Mutating a helical minibinder against a rat cubilin CUB domain

The surface covered by this binder was a face of β-strands and adjoining loops on a CUB domain of rat cubilin, where exposed hydrophobic side chains lay among several arginines and a lysine. The 90-residue minibinder met it mainly through helix 2. All structures and changes in binding described here came from prediction, not measurement.

Target sequence: CGGIYNESSGILRSPSYSYSNYPNNLYCVYSLHVRSSRVIIIRFNDFDVAPSNLCAHDFLEVFDGPSIGNRSLGKFCGSTRPQTVKSTNSSLTLLFKTDSSQTARGWKIFFRET

Starting binder: SVRKELRKMYKEVIKKAEEAIKKMKKEGKPVRDIEGIDDIKIMAQIPLEFGDFDGVRVNYRKAKRHAPDDKYGRELIRRLKEIIEVVKKL

Predicted starting complex, target first:
């Protein structure tokens, strides 16, 4: 799961999306890179990640830069679609992490340079 | 204006995709095929929201990869091809 995406736009979805709930024990890193003069927008088309206090168990987290070491733009769980997320530069990283219990429908996002 | 025409054309793509999804569900089409149509709908929504038609050829190529090989996919791809011709007028 995860990968490196050097495209100007695309659709990403959690493992097993639309067929079953996402699996337990995931650690998926999605690295998005667009042209150096552009930024990246993420729009959530569907979002259902098992809720927990402070999203401590299952979550999708978005980082403003090429790695999970960059500033977090948000850490999301639950069934409410997050608002659009926008990077400040040409790279953006997503981390989808799930623990050993509780799963949900998953997520589908669209990303695009702008 | 050309931009107004493009907005109309994208709205029609979204409308046809929604209609196709409803029909495909009633017909028992595979989930993968229905998801392909939904992906095209999503791709059409973004140009409308941002008013950005510069990436139309890239979006068309991606839509072809997502489209099911049936009348529903072919109809949407045909409409996206028409949009490419109109974008040339910008």
């Amino acid at each position: 799961c995860g990968g490196i995406y050097n495209e100007s736009s695309g659709i990403l979805r959690s493992p097993s999306y639309s067929y079953s709930n996402y699996p337990n024990n995931l650690y998926c890193v999605y690295s998005l890179h667009v042209r150096s003069s552009r930024v990246i927008i993420i729009r959530f088309n569907d979002f259902d990640v098992a809720p927990s206090n402070l999203c401590a168990h299952d979550f999708l987290e978005v980082f403003d830069g090429p790695s999970i070491g960059n500033r977090s733009l948000g850490k999301f769980c639950g069934s409410t679609r997050p608002q659009t997320v926008k990077s400040t530069n040409s790279s953006l990283t997503l981390l989808f992490k799930t623990d050993s219990s509780q799963t949900a429908r998953g997520w589908k996002i669209f990303f695009r340079e702008t | 204006s050309v931009r107004k025409e493009l907005r109309k054309m994208y709205k029609e793509v979204i409308k046809k995709a929604e209609e196709a999804i409803k029909k495909m569900k009633k017909e028992g089409k595979p989930v993968r095929d229905i998801e392909g149509i939904d992906d095209i709908k999503i791709m059409a929504q973004i140009p409308l929201e941002f008013g950005d038609f510069d990436g139309v050829r890239v979006n068309y190529r991606k839509a072809k990869r997502h489209a099911p090989d049936d009348k529903y996919g072919r109809e949407l791809i045909r409409r996206l091809k028409e949009i490419i011709e109109v974008v040339k007028k910008l």

Each variant was made from the best design so far, called the parent sequence. Mutations always refer to the binder, and target residues are marked as such.

The first variant was V31I/D52E. V31, in helix 2, rested against target S18, while the loop residue D52 formed a salt bridge with target R112. Predicted binding was essentially unchanged, and the parent sequence stayed. I31 additionally reached target Y19, E52 added target R38, and binder E35 paired with target R13. However, binder K62 lost its bonds to target E7 and the S9 backbone, which may have offset those additions.

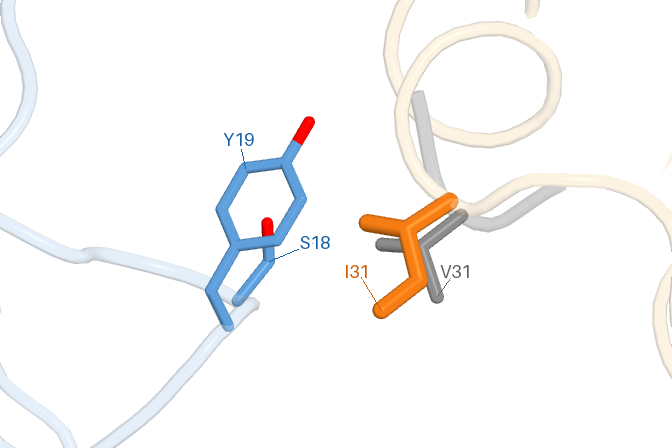
V31I beside target S18 and Y19, with the old side chain in gray, the new one in orange and target residues in blue. Only one of the repeated predictions is pictured each time, with dashes for its possible hydrogen bonds; the discussion ignores those that don't recur across predictions.

D38K/N59Q changed a helix 2 aspartate paired with target K108 and a helix 3 asparagine that grazed target S9. The result was a large predicted loss. The binder could not be placed reliably, so its new contacts were unknown, but a lysine facing target K108 would plausibly turn attraction into repulsion.

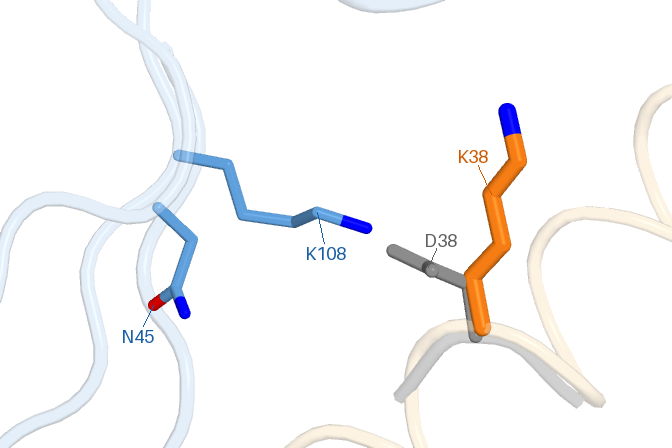
D38K with target N45 and K108.

In D39S/E49D, both mutations fell in helix 2. D39 had lain against target I11 while bridging to target R13 and K108, and E49 had paired with target R43. This brought a large predicted loss, with no dependable binding geometry. Serine lacks the charge and aspartate has less reach than glutamate, so either could have weakened the pairing.

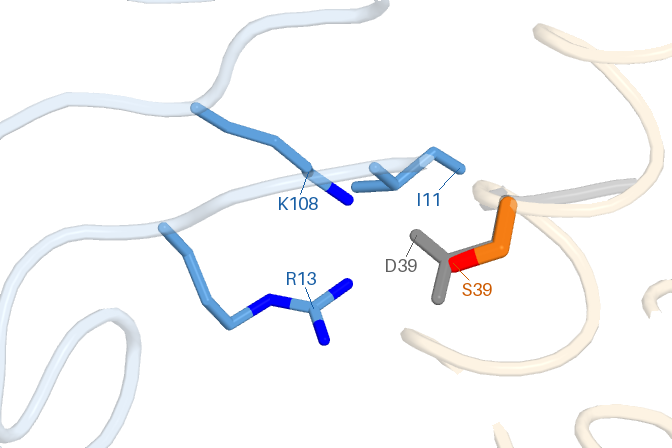
D39S, overlaid on the parent's pose, with target I11, R13 and K108.

Next came D39E/I46Y/K62Q. Besides D39, it altered I46, which sat on target F110 from helix 2, and K62, which bonded to target E7 and S9 from helix 3. The predicted loss was large, and the complex was left uncertain. Glutamate kept the charge at 39, so its extra length, the bulk of tyrosine or the missing lysine could have been responsible.

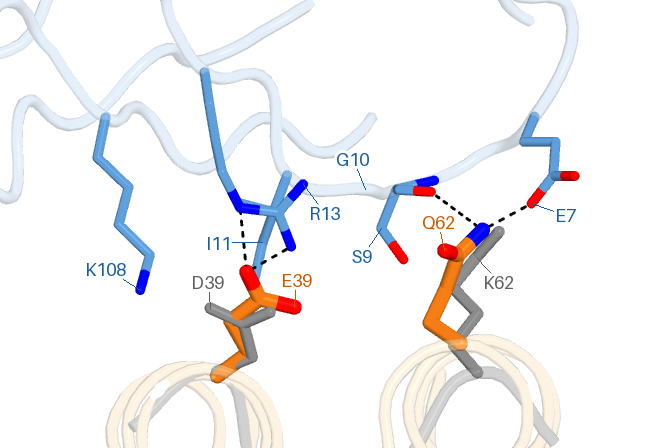
D39E and K62Q with target E7, S9, I11, R13 and K108.

V31I/E35M/N59I replaced V31 and E35, both against target S18, and N59, near target S9. E35, in helix 2, also formed a salt bridge with target K108. A predicted loss followed, though a less severe one. No trustworthy placement emerged; the removal of the charge at 35 was a reasonable suspect.

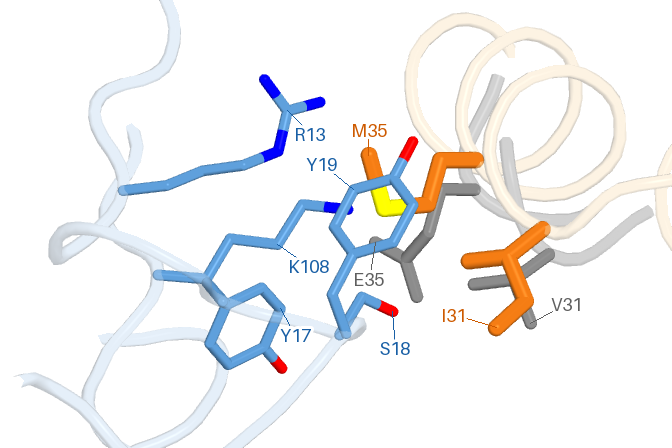
E35M and V31I with target R13, S18, Y19 and K108.

E35K/E49D reversed the charge facing target K108 and shortened the partner of target R43. It produced a large predicted loss and no reliable model of the complex. Lysine was probably unwelcome beside a basic patch, although E49D may have contributed.

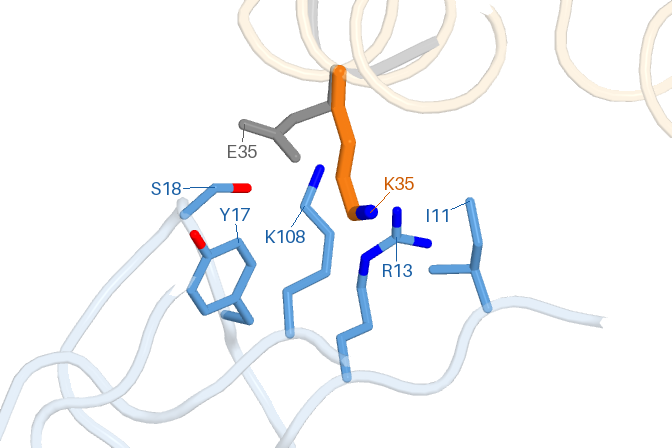
E35K, overlaid on the parent's pose, with target R13, S18 and K108.

V31I/P47D/H66E combined the mutation beside target S18 with changes to P47, a helix 2 proline without a lasting target contact, and H66, which brushed target I11 from helix 3. This gave a predicted gain and became the parent sequence. D47 formed a salt bridge with target R112, I31 stayed on target S18, and E66 had no regular partner. Binder E35 added a bridge to target R13, and binder R61 took over target E7 from K62. Trading a helix-straining proline for an acid near an arginine was an appealing explanation, though P47D was never tested alone.

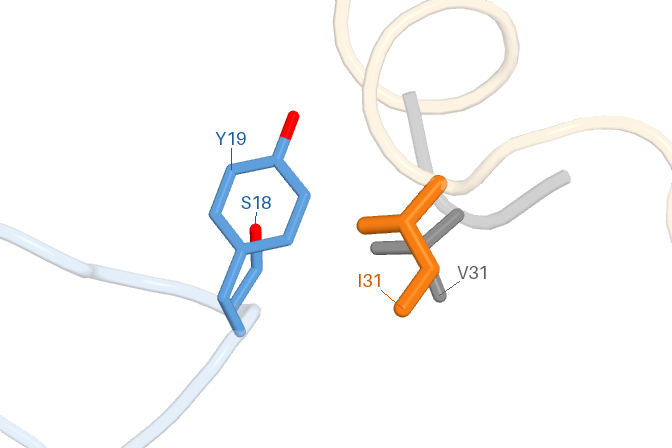
V31I with target S18 and Y19.

I46G/K62I/K89L removed the side chain lying on target F110 and replaced K62, by now close to the like charge of target R13. K89, in helix 4, had no persistent contact. The outcome was a predicted gain, and all three mutations were carried forward. G46 only skimmed target F110 and R112, I62 lightly touched target G10, and L89 stayed uninvolved. Glycine usually costs helix stability, but here it may have let the helix settle against the sheet. Relief of repulsion at 62 could also have helped.

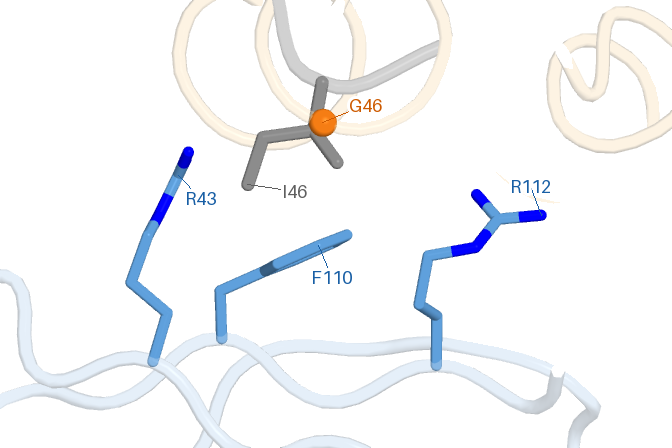
I46G with target R43, F110 and R112.

Q45E/D47Q/D54R changed D47, the partner of target R112, along with Q45 in helix 2 and D54 in helix 3, neither of which engaged the target consistently. A large predicted loss resulted. Q47 gave up the salt bridge and merely grazed target S9, while E45 and R54 found no partners. That pointed to the acid at 47, without excluding effects from the other charges.

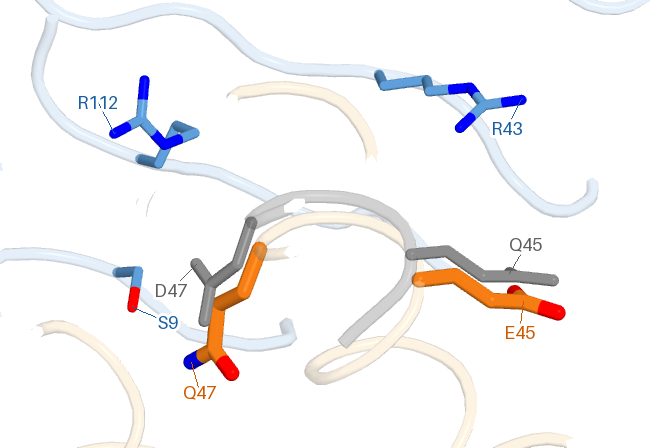
D47Q and Q45E with target S9, R43 and R112.

I42E/G46E/F50H ran along helix 2. I42 had nestled among target I11, N45, K108 and F110, G46 lay over target F110, and F50 leaned on target I41 and R112. The variant showed a large predicted loss and had no credible docked arrangement. Burying carboxylates against hydrophobic residues is costly, which suggested that even this basic face would not accept acids everywhere.

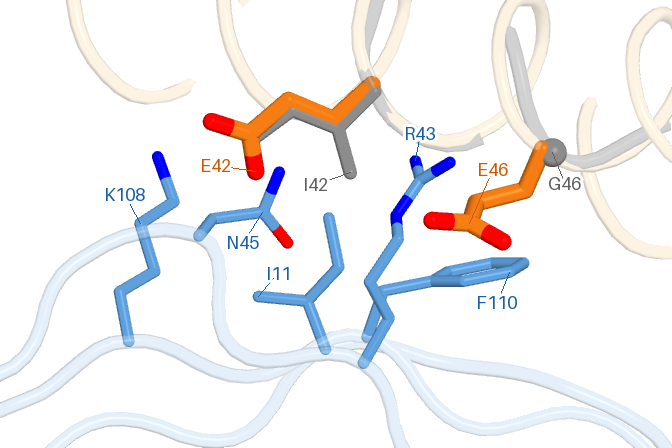
I42E and G46E, overlaid on the parent's pose, with target I11, R43, N45, K108 and F110.

D39Q/R61M neutralized the aspartate bridging target R13 and K108 and the helix 3 arginine paired with target E7. Here the predicted loss was large, and the binder's position was unresolved. Neither replacement can form a salt bridge, a likely cause at either site.

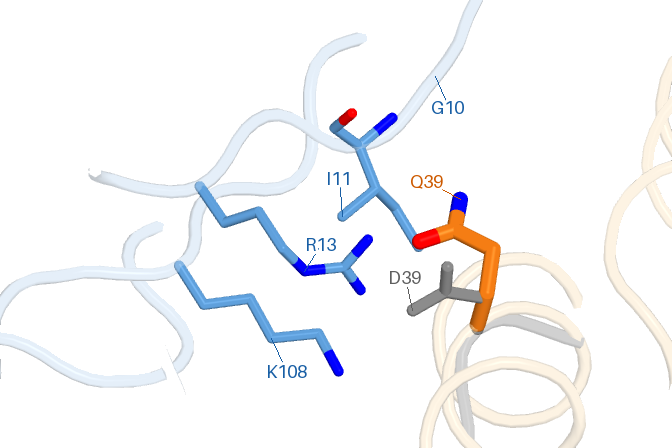
D39Q, overlaid on the parent's pose, with target I11, R13 and K108.

G46Q/N59L put a side chain where glycine had skimmed target F110 and R112, and changed N59, which now had no stable contact. It led to a large predicted loss. Q46 hydrogen-bonded to target R43 and lay on target F110, and binder F50 also reached target R43, but binder D47 lost target R112. The added bulk may have disturbed a pairing worth more than the new contacts.

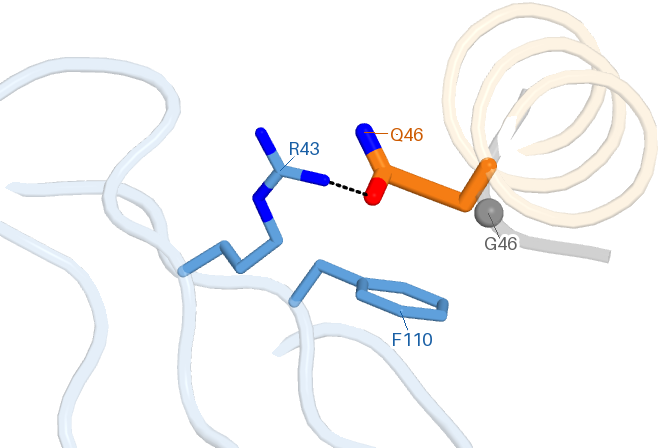
G46Q with target R43 and F110.

D52E/D54R lengthened the loop acid paired with target R112 and reversed a helix 3 charge that had no target partner. With a predicted gain, it became the parent sequence. E52 formed a salt bridge with target R38 while resting against target R112, and R54 made no lasting contact. The longer reach may have let E52 serve one arginine while D47 held the other. Still, D52E had appeared in the first variant without a net benefit, so the changed background or D54R may have mattered.

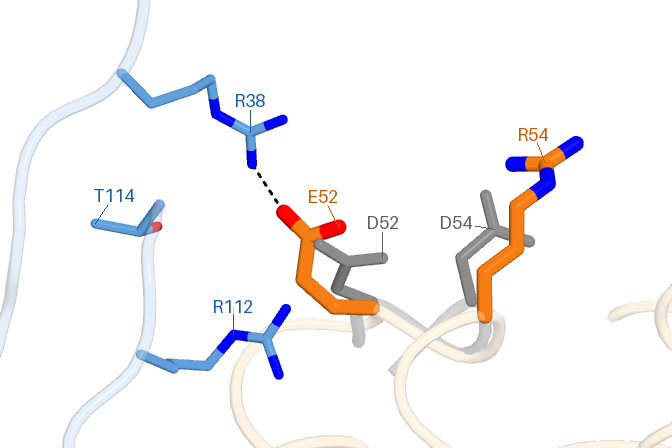
D52E and D54R with target R38, R112 and T114.

E35I/E49Q/F50L replaced the acid paired with target R13 and K108, the acid paired with target R43, and the ring on target I41 and R112. The model returned a large predicted loss. L50 kept the ring's partners, but I35 retained only target S18, and Q49 hardly reached target R43. Binder M43 also slipped off target S9 and G10. The missing salt bridges seemed the likeliest cause.

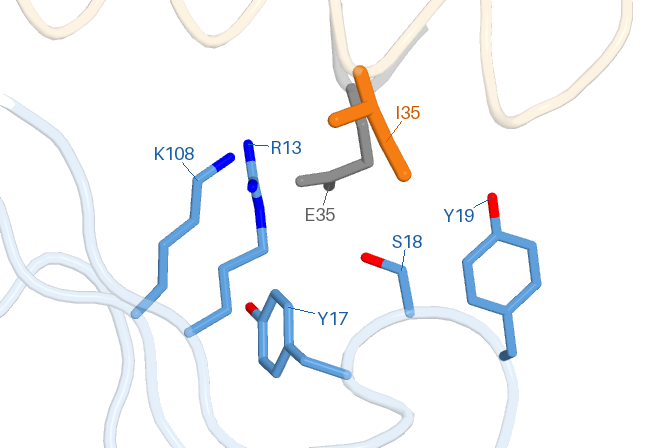
E35I with target R13, S18, Y19 and K108.

K23E/G46I changed a helix 1 lysine with no regular target contact and restored the original isoleucine where glycine lay over target F110 and R112. This was a large predicted loss. I46 pressed against target R43, F110 and R112, yet binder I42 lost target I11 and binder M43 lost target S9 and G10. A side chain at 46 appeared to prop the neighboring helical turn off the sheet, although K23E could not be ruled out.

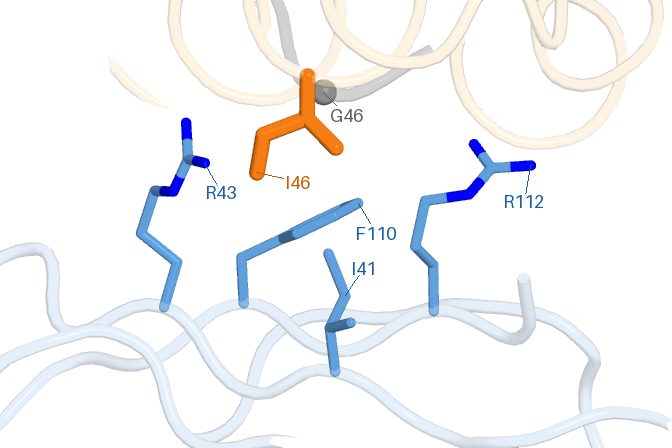
G46I with target I41, R43, F110 and R112.

D39W/G46M/V58T altered the aspartate at target I11, R13 and K108, the glycine over target F110, and a helix 3 valine that brushed target E7, S8 and S9. A large predicted loss came with no convincing placement. Tryptophan removed a charge, and both it and methionine added bulk where room was probably scarce.

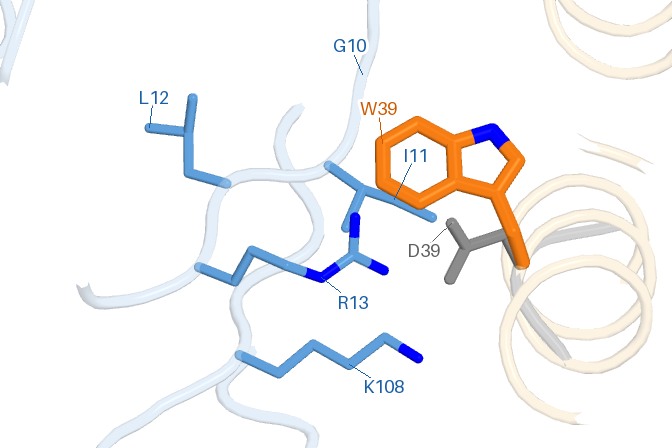
D39W, overlaid on the parent's pose, with target G10, I11, R13 and K108.

E35Y/D39Q exchanged the acids that shared target R13 and K108 for neutral polar residues. The predicted loss was large. Both new side chains hydrogen-bonded to target R13, Y35 also lay against it, and Q39 kept target I11. Neutral hydrogen bonds apparently could not stand in for charge pairing at this patch.

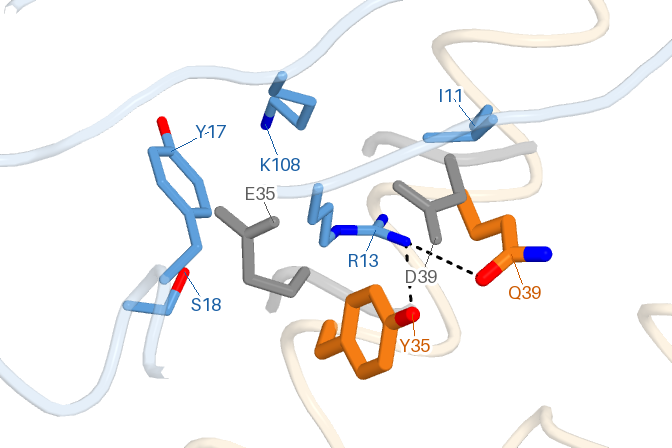
E35Y and D39Q with target I11, R13, S18 and K108.

G46M/R61Y replaced the glycine near target F110 and R112 and the arginine paired with target E7. It registered a large predicted loss. M46 contacted target R43, F110 and R112, Y61 had no steady partner, and binder R32 reached target Y19. Binder I42 and M43 lost the same contacts as with G46I, supporting the propping explanation, though the lost salt bridge may have added to the cost.

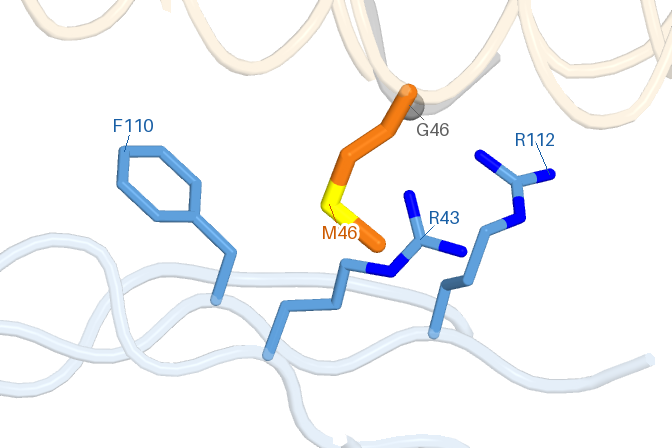
G46M with target R43, F110 and R112.

R32F/D39E/M43T lay wholly in helix 2. R32 had grazed target Y19, D39 had bridged target R13 and K108, and M43 had spread across target S9, G10, I11 and F110. The variant suffered a large predicted loss, leaving no reliable contacts to inspect. Threonine probably could not cover methionine's footprint, and glutamate may have positioned the charge at 39 poorly.

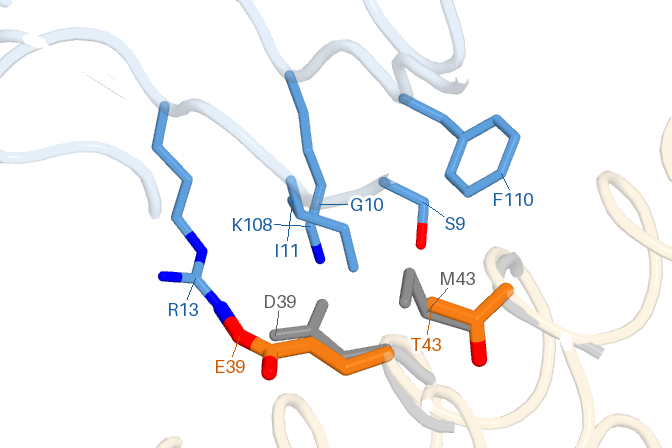
M43T and D39E with target S9, G10, I11, R13, K108 and F110.

The best design overall was therefore the one produced by D52E/D54R. It carried V31I/I46G/P47D/D52E/D54R/K62I/H66E/K89L and showed a large predicted gain over the start.

Final binder: SVRKELRKMYKEVIKKAEEAIKKMKKEGKPIRDIEGIDDIKIMAQGDLEFGEFRGVRVNYRIAKREAPDDKYGRELIRRLKEIIEVVKLL

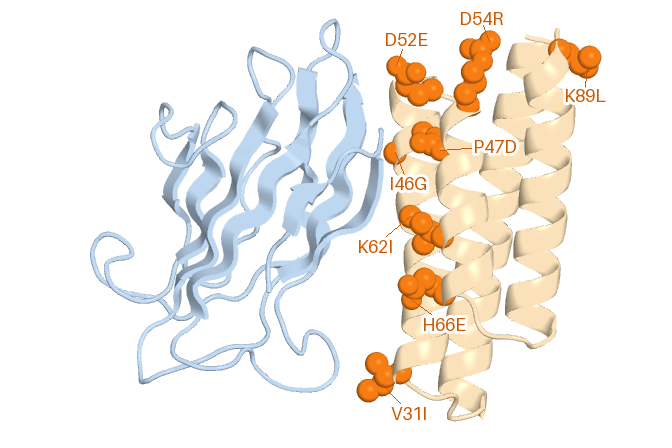
The final complex, with the target in pale blue, the binder in pale orange and side chains that differ from the start as orange spheres.

For this target, the predictions favored a helix with a hydrophobic center and acids placed to meet the surrounding basic residues. Binder I42 and M43 covered target I11 and F110, and F50 covered target I41. At one end, binder E35, D38 and D39 engaged the patch formed by target R13 and K108. At the other, binder D47, E49 and E52 paired with target R112, R43 and R38, respectively, while binder R61 supplied a positive partner for target E7. Glycine was preferred at 46, apparently because it let its neighbors lie close to the sheet.

Since mutations always came in groups, these preferences remained inferences. The predictions disfavored variants that neutralized or reversed the interface acids, changed their length at 39 or 49, made the hydrophobic center polar, or put a side chain back at 46, even when that side chain made new contacts of its own.